Biochemist: The target is an alphaproteobacterial RelE/StbE family mRNA interferase toxin: MRLVWTAPALRDLRSAQVWIAADRPKAAATQVVRILESATGLVAFPDQGRVGRRPGTREMVVPRTPFVIAYRVSEDRIEVLRVMHGAQRWPDGL

The starting antibody Fv is: VH: QVQLQESGPGLVKPSETLSLTCTVSGGSISDHSWSWVRQPPGKGLEWIGYIEDSGLTVYNPSLKSRLTISVDMSKSQFSLTLSSATAADTAVYYCARLSFAGLSYSMDYWGQGTLVTVSS VL: DIVMTQSPLSLPVTPGEPASISCRSSQSLKNIFGNNALAWYLQKPGQSPQLLIYLASNRFSGVPDRFSGSGSGTDFTLKISRVEAEDVGVYYCMQDTGLTITFGQGTRLEIK

Predicted starting complex, target first:
């Protein structure tokens, strides 16, 4: 089982880094590492997230950050779909 | 296939607002992020800022207080305004498409550039 | 801000000979995903810049294989194995590690 980052998820990750780093560059690096580690952990425990807001998705809170990983599990891969700040919502139409 | 074309006034008076538009054709404006870059005559490239498809803007700190970048999806255009223009803002202005890989942007397609002169 | 310093600033080259351009950054360009966030551009006389190399070593589509990029961290090199007349122009390195984007000051490559 492999971990795949969708283009929107990679952009979310970059935007999270940029948002935090405006005031606290070191905190931004730490939180992005936590997001990456949490996503990597999905390979071992794909069902650890809750049932997501969208059909066929799951969501996992990244510990000690305000971020949530939205993902989908298939037989051969885990797709990271979005990385959302707690105040943000899923875009319509996805 | 994607093409970018800058447009706007070539002459701007000091203290007035510099305004440019980039028209995107041959591709979807909503699928990418878009950047402005300028080059004073005979000098190097200076990044101005970019706008992501989400609407997130990131600006060069030296320009941030005077700068607005926006997108109009219905016209397939993105725009730059730079208030309180001075002679230091005289440059060729380029728009460019951002390509994202490995948590980094690069500018894979550029417009032809348009000279803006700030002079009375 | 990350300062990008290129050397040499002027590079006269005999056609058919190799050329090498250095770019140094004031901070590591290795981002948190492990990639070197450096790109190279060529601006030919009277033209817009064009992308040559991204992520330090990847050639952009359509770029001849005589162009290669290498380096890691703070030290990067663009090499041209055999310079051709069409390679004349100003070469810029650019960084994007996630805060701001900055360019080097440029290296003018000329045929002597």
């Amino acid at each position: 089982m492999r971990l795949v980052w969708t283009a929107p998820a990679l952009r979310d990750l970059r935007s999270a880094q940029v948002w935090i780093a405006a005031d606290r560059p070191k905190a931004a690096a730490t939180q992005v590492v936590r997001i990456l580690e949490s996503a990597t952990g999905l390979v071992a425990f794909p069902d650890q997230g809750r049932v997501g807001r969208r059909p066929g998705t799951r969501e996992m809170v990244v510990p000690r950050t305000p971020f949530v990983i939205a993902y989908r599990v298939s037989e051969d891969r885990i797709e990271v779909l979005r990385v959302m700040h707690g105040a943000q919502r899923w875009p319509d139409g996805l | 296939q994607v093409q970018l074309q800058e447009s706007g006034p070539g002459l701007v008076k000091p203290s007035e607002t510099l305004s440019l538009t980039c028209t995107v054709s041959g591709g979807s404006i909503s699928d990418h992020s878009w950047s402005w870059v300028r080059q004073p005559p005979g000098k190097g490239l200076e990044w101005i800022g970019y706008i992501e498809d989400s609407g997130l803007t990131v600006y060069n700190p030296s320009l941030k207080s005077r700068l607005t970048i926006s997108v109009d999806m219905s016209k397939s255009q993105f725009s730059l305004t730079l208030s309180s223009a001075t002679a230091a803002d005289t440059a060729v202005y380029y728009c460019a498409r951002l390509s994202f890989a490995g948590l980094s942007y690069s500018m894979d397609y550029w417009g032809q550039g348009t000279l803006v002169t700030v002079s009375s | 801000d990350i300062v990008m310093t290129q050397s040499p600033l002027s590079l006269p080259v005999t056609p058919g000979e190799p050329a090498s351009i250095s770019c140094r950054s004031s901070q590591s360009l290795k981002n948190i995903f492990g990639n070197n966030a450096l790109a190279w551009y060529l601006q030919k006389p009277g033209q817009s810049p064009q992308l040559l190399i991204y992520l330090a070593s990847n050639r952009f589509s359509g770029v001849p294989d005589r162009f290669s990029g290498s380096g890691s961290g703070t030290d990067f090199t663009l090499k041209i194995s055999r310079v051709e007349a069409e390679d004349v122009g100003v070469y810029y390195c650019m960084q994007d590690t996630g805060l701001t984007i900055t360019f080097g000051q440029g290296t003018r490559l000329e045929i002597k």

Where is the site?

Structural biologist: It spans the target's helical Leu10 to Leu36, plus Trp5 on a strand. Antibody residues carry HC (heavy chain) or LC (light chain), numbered sequentially along each. All structures and effects on binding here are computed, and however believable, none is measured.

Biochemist: What does LC p.Leu99Ile do in CDR-L3?

Structural biologist: The starting design has no reliable pose, so the leucine's contacts are unknown. Predicted affinity is essentially unchanged, and the mutant's placement is equally uncertain.

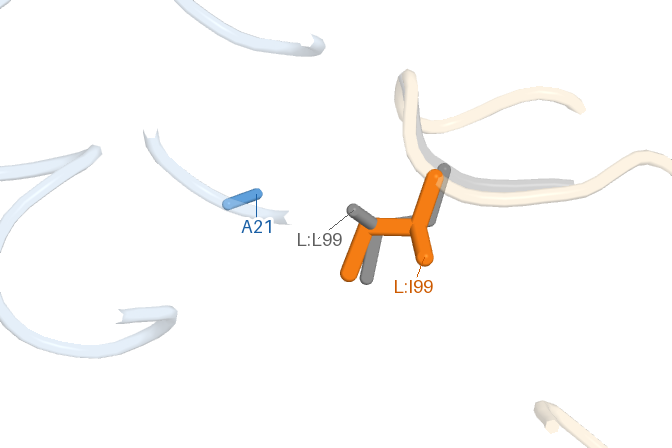
LC p.Leu99Ile near target Ala21, with the old side chain gray, the new orange and target residues blue. Throughout, dashed lines are the polar contacts of just the one model drawn; the discussion ignores those that don't recur across predictions.

Biochemist: And HC p.Tyr105Ala, in CDR-H3?

Structural biologist: The tyrosine has no assignable partners either. Predicted affinity decreases, but with neither complex settled, contacts cannot say why.

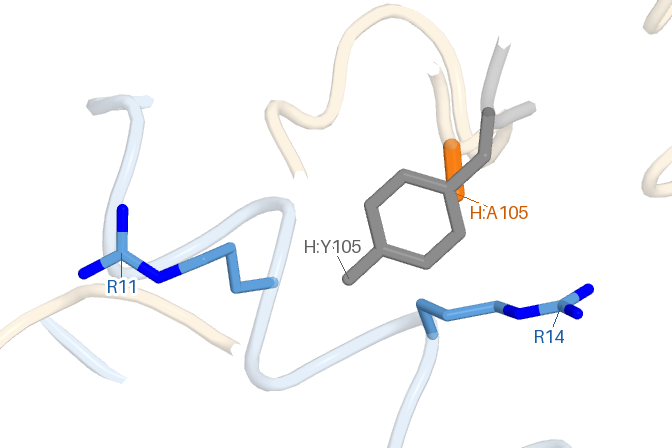
HC p.Tyr105Ala with target Arg11 and Arg14.

Biochemist: What about LC p.Gly98Phe?

Structural biologist: This CDR-L3 glycine's contacts are likewise unknown. Predicted affinity increases greatly, and the mutant becomes the parent. A credible pose emerges, yet the phenylalanine makes no consistent target contact. Perhaps replacing a flexible glycine steadies the loop.

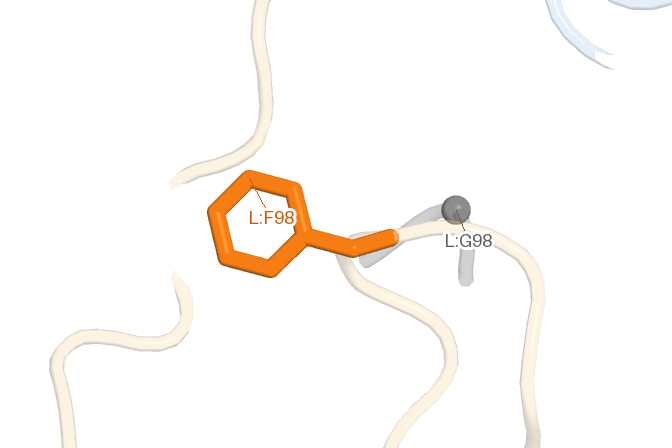
LC p.Gly98Phe, with the old binder laid onto the new pose and no target residue near enough to draw.

Biochemist: How does LC p.Leu99Ser compare with this parent?

Structural biologist: The leucine now rests against target Arg14, Gln17 and Val18. Predicted affinity is far lower with serine. The pose becomes uncertain, probably because a small polar group cannot cover that surface.

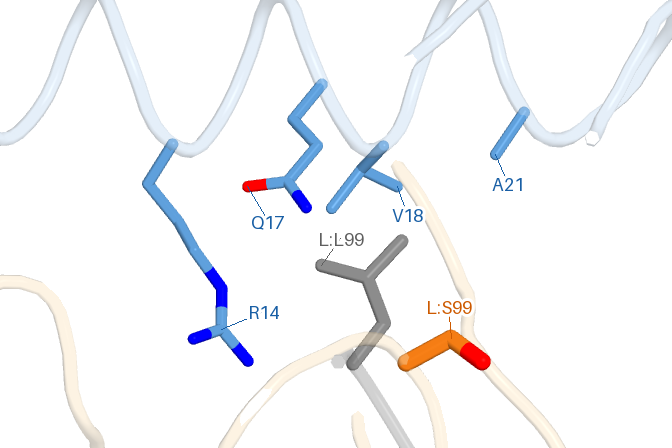
LC p.Leu99Ser, overlaid on the parent's pose, with target Arg14, Gln17, Val18 and Ala21.

Biochemist: And HC p.Leu56Tyr, in CDR-H2?

Structural biologist: That leucine lies against target Val18 and Trp19. The substitution is expected to reduce affinity. Tyrosine keeps both partners, so the contacts leave the loss unexplained.

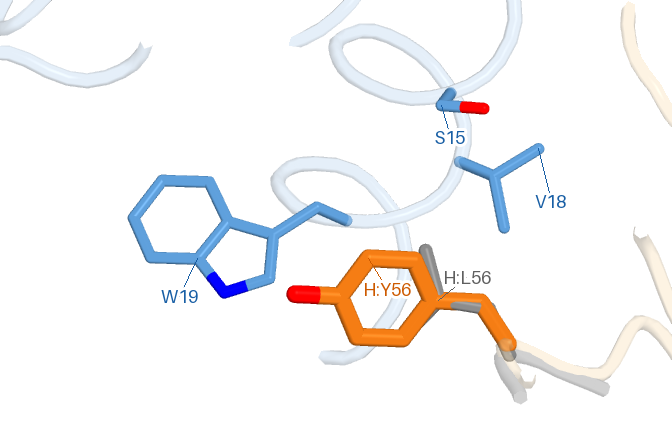
HC p.Leu56Tyr with target Ser15, Val18 and Trp19.

Biochemist: What happens nearby with HC p.Val58Lys?

Structural biologist: The valine touches target Val18. Lysine is predicted to destabilize the complex severely. No dependable pose remains; a long, charged chain presumably suits this close hydrophobic contact poorly.

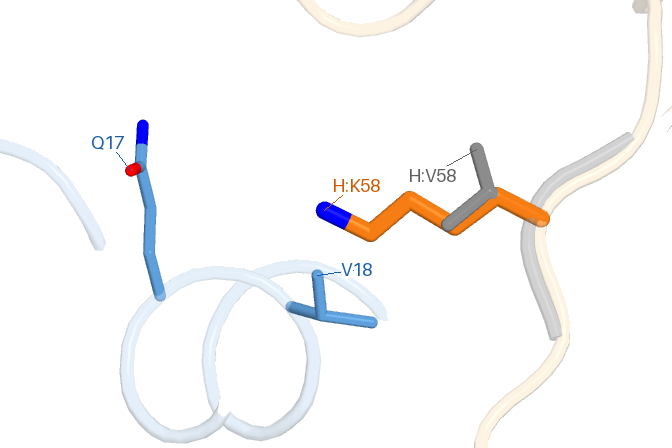
HC p.Val58Lys, overlaid on the parent's pose, with target Gln17 and Val18.

Biochemist: What of HC p.Tyr105Phe?

Structural biologist: In this parent, the tyrosine leans on target Arg14. Predicted affinity decreases. Phenylalanine keeps that contact, and LC Phe98 gains target Gln17, Ala28 and Ala29, but Arg14 loses its salt bridge to HC Glu52 and its contact with LC Leu99. The hydroxyl may help organize this region.

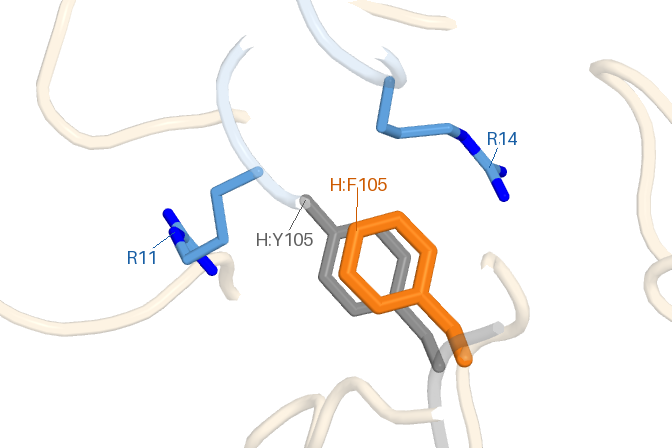
HC p.Tyr105Phe with target Arg11 and Arg14.

Biochemist: And LC p.Leu99Arg?

Structural biologist: It replaces the leucine covering target Arg14, Gln17 and Val18. Predicted affinity decreases sharply, and the binder has no clear placement. Extra length and a positive charge beside Arg14 are plausible causes.

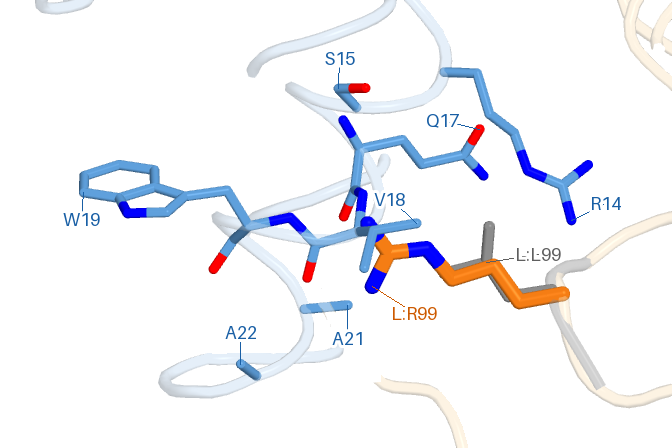
LC p.Leu99Arg, overlaid on the parent's pose, with target residues including Arg14, Gln17 and Val18.

Biochemist: How about HC p.Tyr105Gln?

Structural biologist: Again, the tyrosine sits against target Arg14. Predicted affinity is lower. Glutamine still reaches Arg14, but HC Glu52 loses both its bridge to that arginine and its contact with target Val18. Polarity alone apparently cannot replace the phenolic ring.

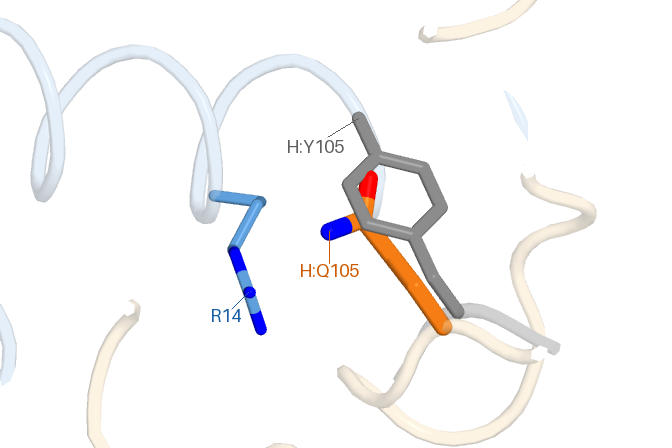
HC p.Tyr105Gln with target Arg14.

Biochemist: What does HC p.Glu52Tyr do?

Structural biologist: This CDR-H2 glutamate pairs with target Arg14 and touches Val18. The substitution is expected to reduce affinity greatly. Tyrosine contacts target Ser15 and Val18, while LC Leu99 loses Arg14. The added packing seemingly cannot compensate for the missing salt bridge.

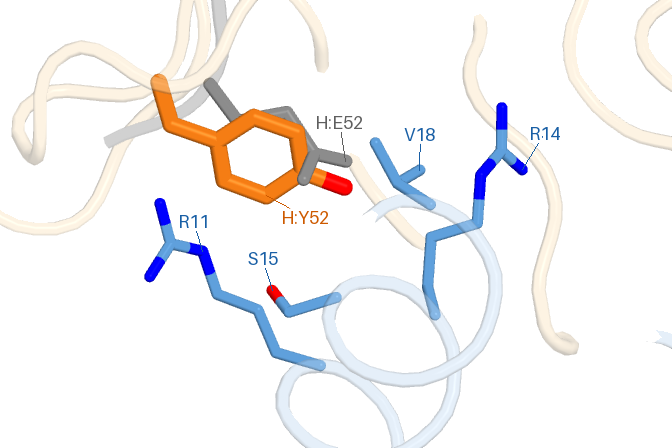
HC p.Glu52Tyr with target Arg11, Arg14, Ser15 and Val18.

Biochemist: And LC p.Leu99Thr?

Structural biologist: The leucine's partners are still target Arg14, Gln17 and Val18. Threonine is predicted to destabilize the complex markedly. The pose is no longer trustworthy, suggesting, as with serine, that a hydroxyl is unwelcome here.

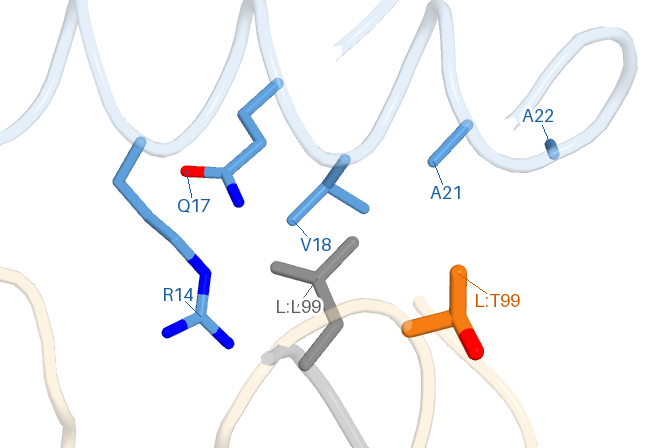
LC p.Leu99Thr with target residues including Arg14, Gln17 and Val18.

Biochemist: What about HC p.Ser54Asn?

Structural biologist: This CDR-H2 serine only grazes target Ser15. Predicted affinity stays about level, so the parent stands. Asparagine forms a hydrogen bond to Ser15, which may merely replace one with water.

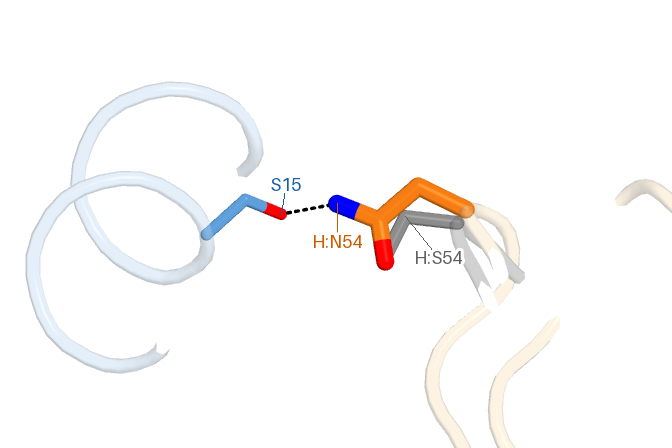
HC p.Ser54Asn with target Ser15.

Biochemist: How does LC p.Leu99Val fare?

Structural biologist: It shortens the side chain lying on target Arg14, Gln17 and Val18. Predicted affinity is higher, making this the parent. Valine contacts target Gln17, Val18 and Ala21, while LC Phe98 gains packing against Gln17 and backbone hydrogen bonds to Arg14 and Gln17. A compact group probably lets the loop settle closer. Threonine is similarly shaped, so being nonpolar seems essential. Isoleucine's neutral result came before there was a settled pose.

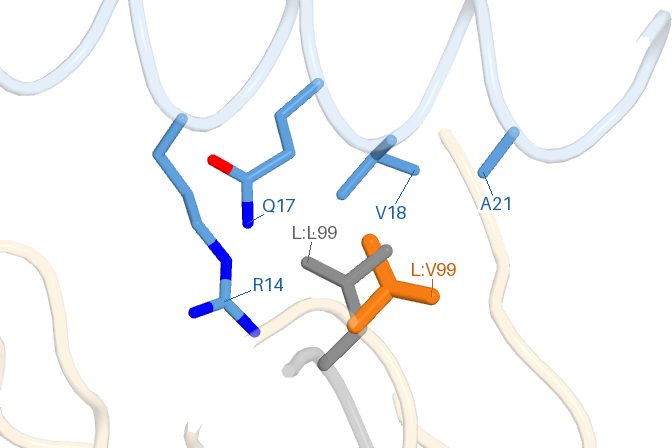
LC p.Leu99Val with target Arg14, Gln17, Val18 and Ala21.

Biochemist: And HC p.Val58Leu?

Structural biologist: The valine abuts target Val18. Predicted affinity decreases steeply, leaving no convincing pose. Since both leucine and lysine fare badly, the position probably needs valine's small, branched shape.

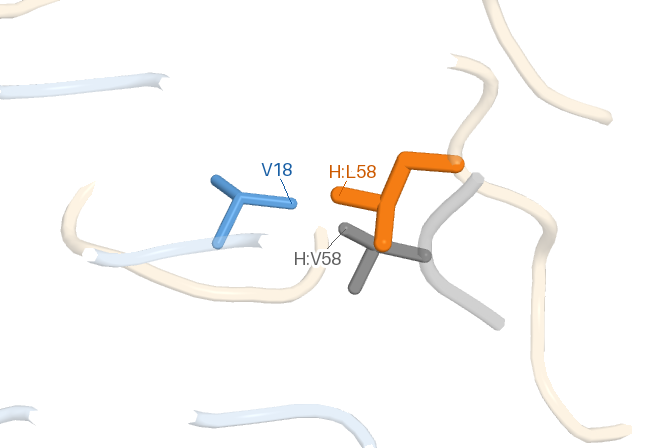
HC p.Val58Leu with target Val18.

Biochemist: What about LC p.Ile32Leu, in CDR-L1?

Structural biologist: The isoleucine meets target Val32 and Leu36. The substitution is expected to enhance affinity and is carried forward. Leucine contacts target Ala29 and Val32, and LC Phe98 picks up Ala21. Moving the branch point may improve the fit against this hydrophobic helix face.

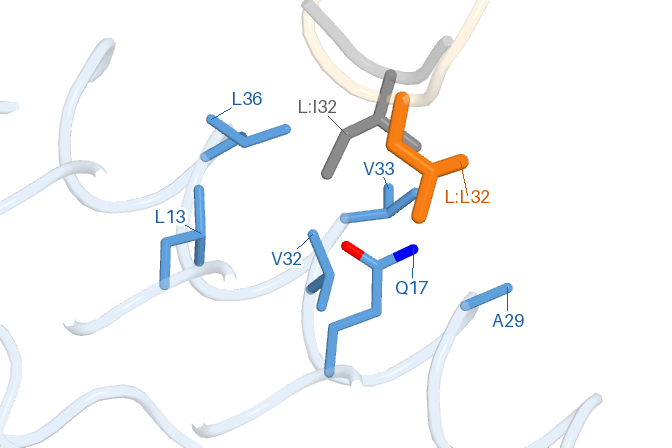
LC p.Ile32Leu with target residues including Ala29, Val32 and Leu36.

Biochemist: And HC p.Tyr105Glu?

Structural biologist: The tyrosine now hydrogen-bonds to target Arg11 besides resting on Arg14. Predicted affinity is much lower. Glutamate hardly reaches either arginine. HC Glu52 gains target Ser15 but loses its Arg14 bridge, the HC Ser33 bond to Arg11 disappears, and LC Phe98 loses target Gln17. Taken together, the substitutions here suggest that ring and hydroxyl both matter, and that opposite charge is no substitute.

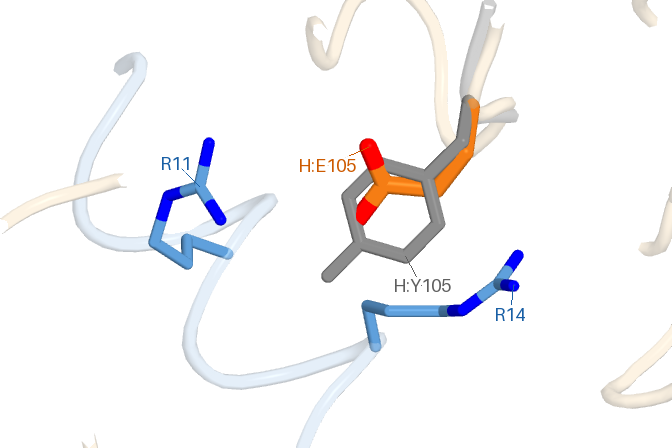
HC p.Tyr105Glu with target Arg11 and Arg14.

Biochemist: What does HC p.Ser104His do?

Structural biologist: This CDR-H3 serine just brushes target Arg14. Predicted affinity decreases. Histidine finds no lasting partner, the HC Glu52 salt bridge breaks, and LC Phe98 loses target Gln17 and Ala21. Its bulk may shift the loop.

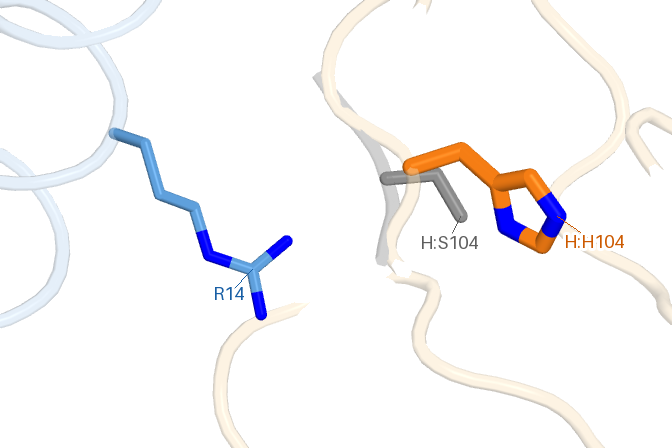
HC p.Ser104His with target Arg14.

Biochemist: Which design comes out best overall?

Structural biologist: The one carrying LC p.Gly98Phe, p.Leu99Val and p.Ile32Leu. Its modelled interface is confident and its predicted affinity far above the start's.

Its sequence is: VH: QVQLQESGPGLVKPSETLSLTCTVSGGSISDHSWSWVRQPPGKGLEWIGYIEDSGLTVYNPSLKSRLTISVDMSKSQFSLTLSSATAADTAVYYCARLSFAGLSYSMDYWGQGTLVTVSS VL: DIVMTQSPLSLPVTPGEPASISCRSSQSLKNLFGNNALAWYLQKPGQSPQLLIYLASNRFSGVPDRFSGSGSGTDFTLKISRVEAEDVGVYYCMQDTFVTITFGQGTRLEIK

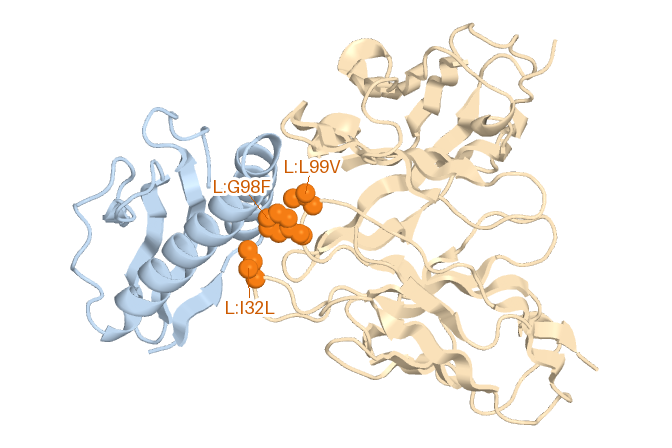
The final complex, with target pale blue, binder pale orange and side chains differing from the start as orange spheres.

Biochemist: So what does this target want?

Structural biologist: The predictions favor acids and hydrogen-bonding groups around its Arg11 and Arg14. Arg14 takes salt bridges from HC Glu52 and LC Asp96, and hydrogen bonds from HC Tyr50 and the backbones of HC Leu103 and LC Phe98. Arg11 pairs with HC Asp53 and hydrogen-bonds to HC Ser33 and Tyr105, with HC Phe100 lying against both arginines. Of those side chains, only HC Glu52 and Tyr105 and LC Phe98 are tested by substitution.

Around target Val18, the predictions favor closely sized aliphatic groups: HC Leu56, HC Val58 and LC Val99. LC Phe98 covers target Gln17, Ala21, Ala28 and Ala29, LC Leu32 fits against Ala29 and Val32, and the untested LC Phe33 meets Trp5, Leu10 and Leu36.

They disfavor polar or charged residues at LC 99, extra bulk at HC 56, 58 or 104, replacing HC Tyr105, and anything that breaks the salt bridge between HC Glu52 and target Arg14.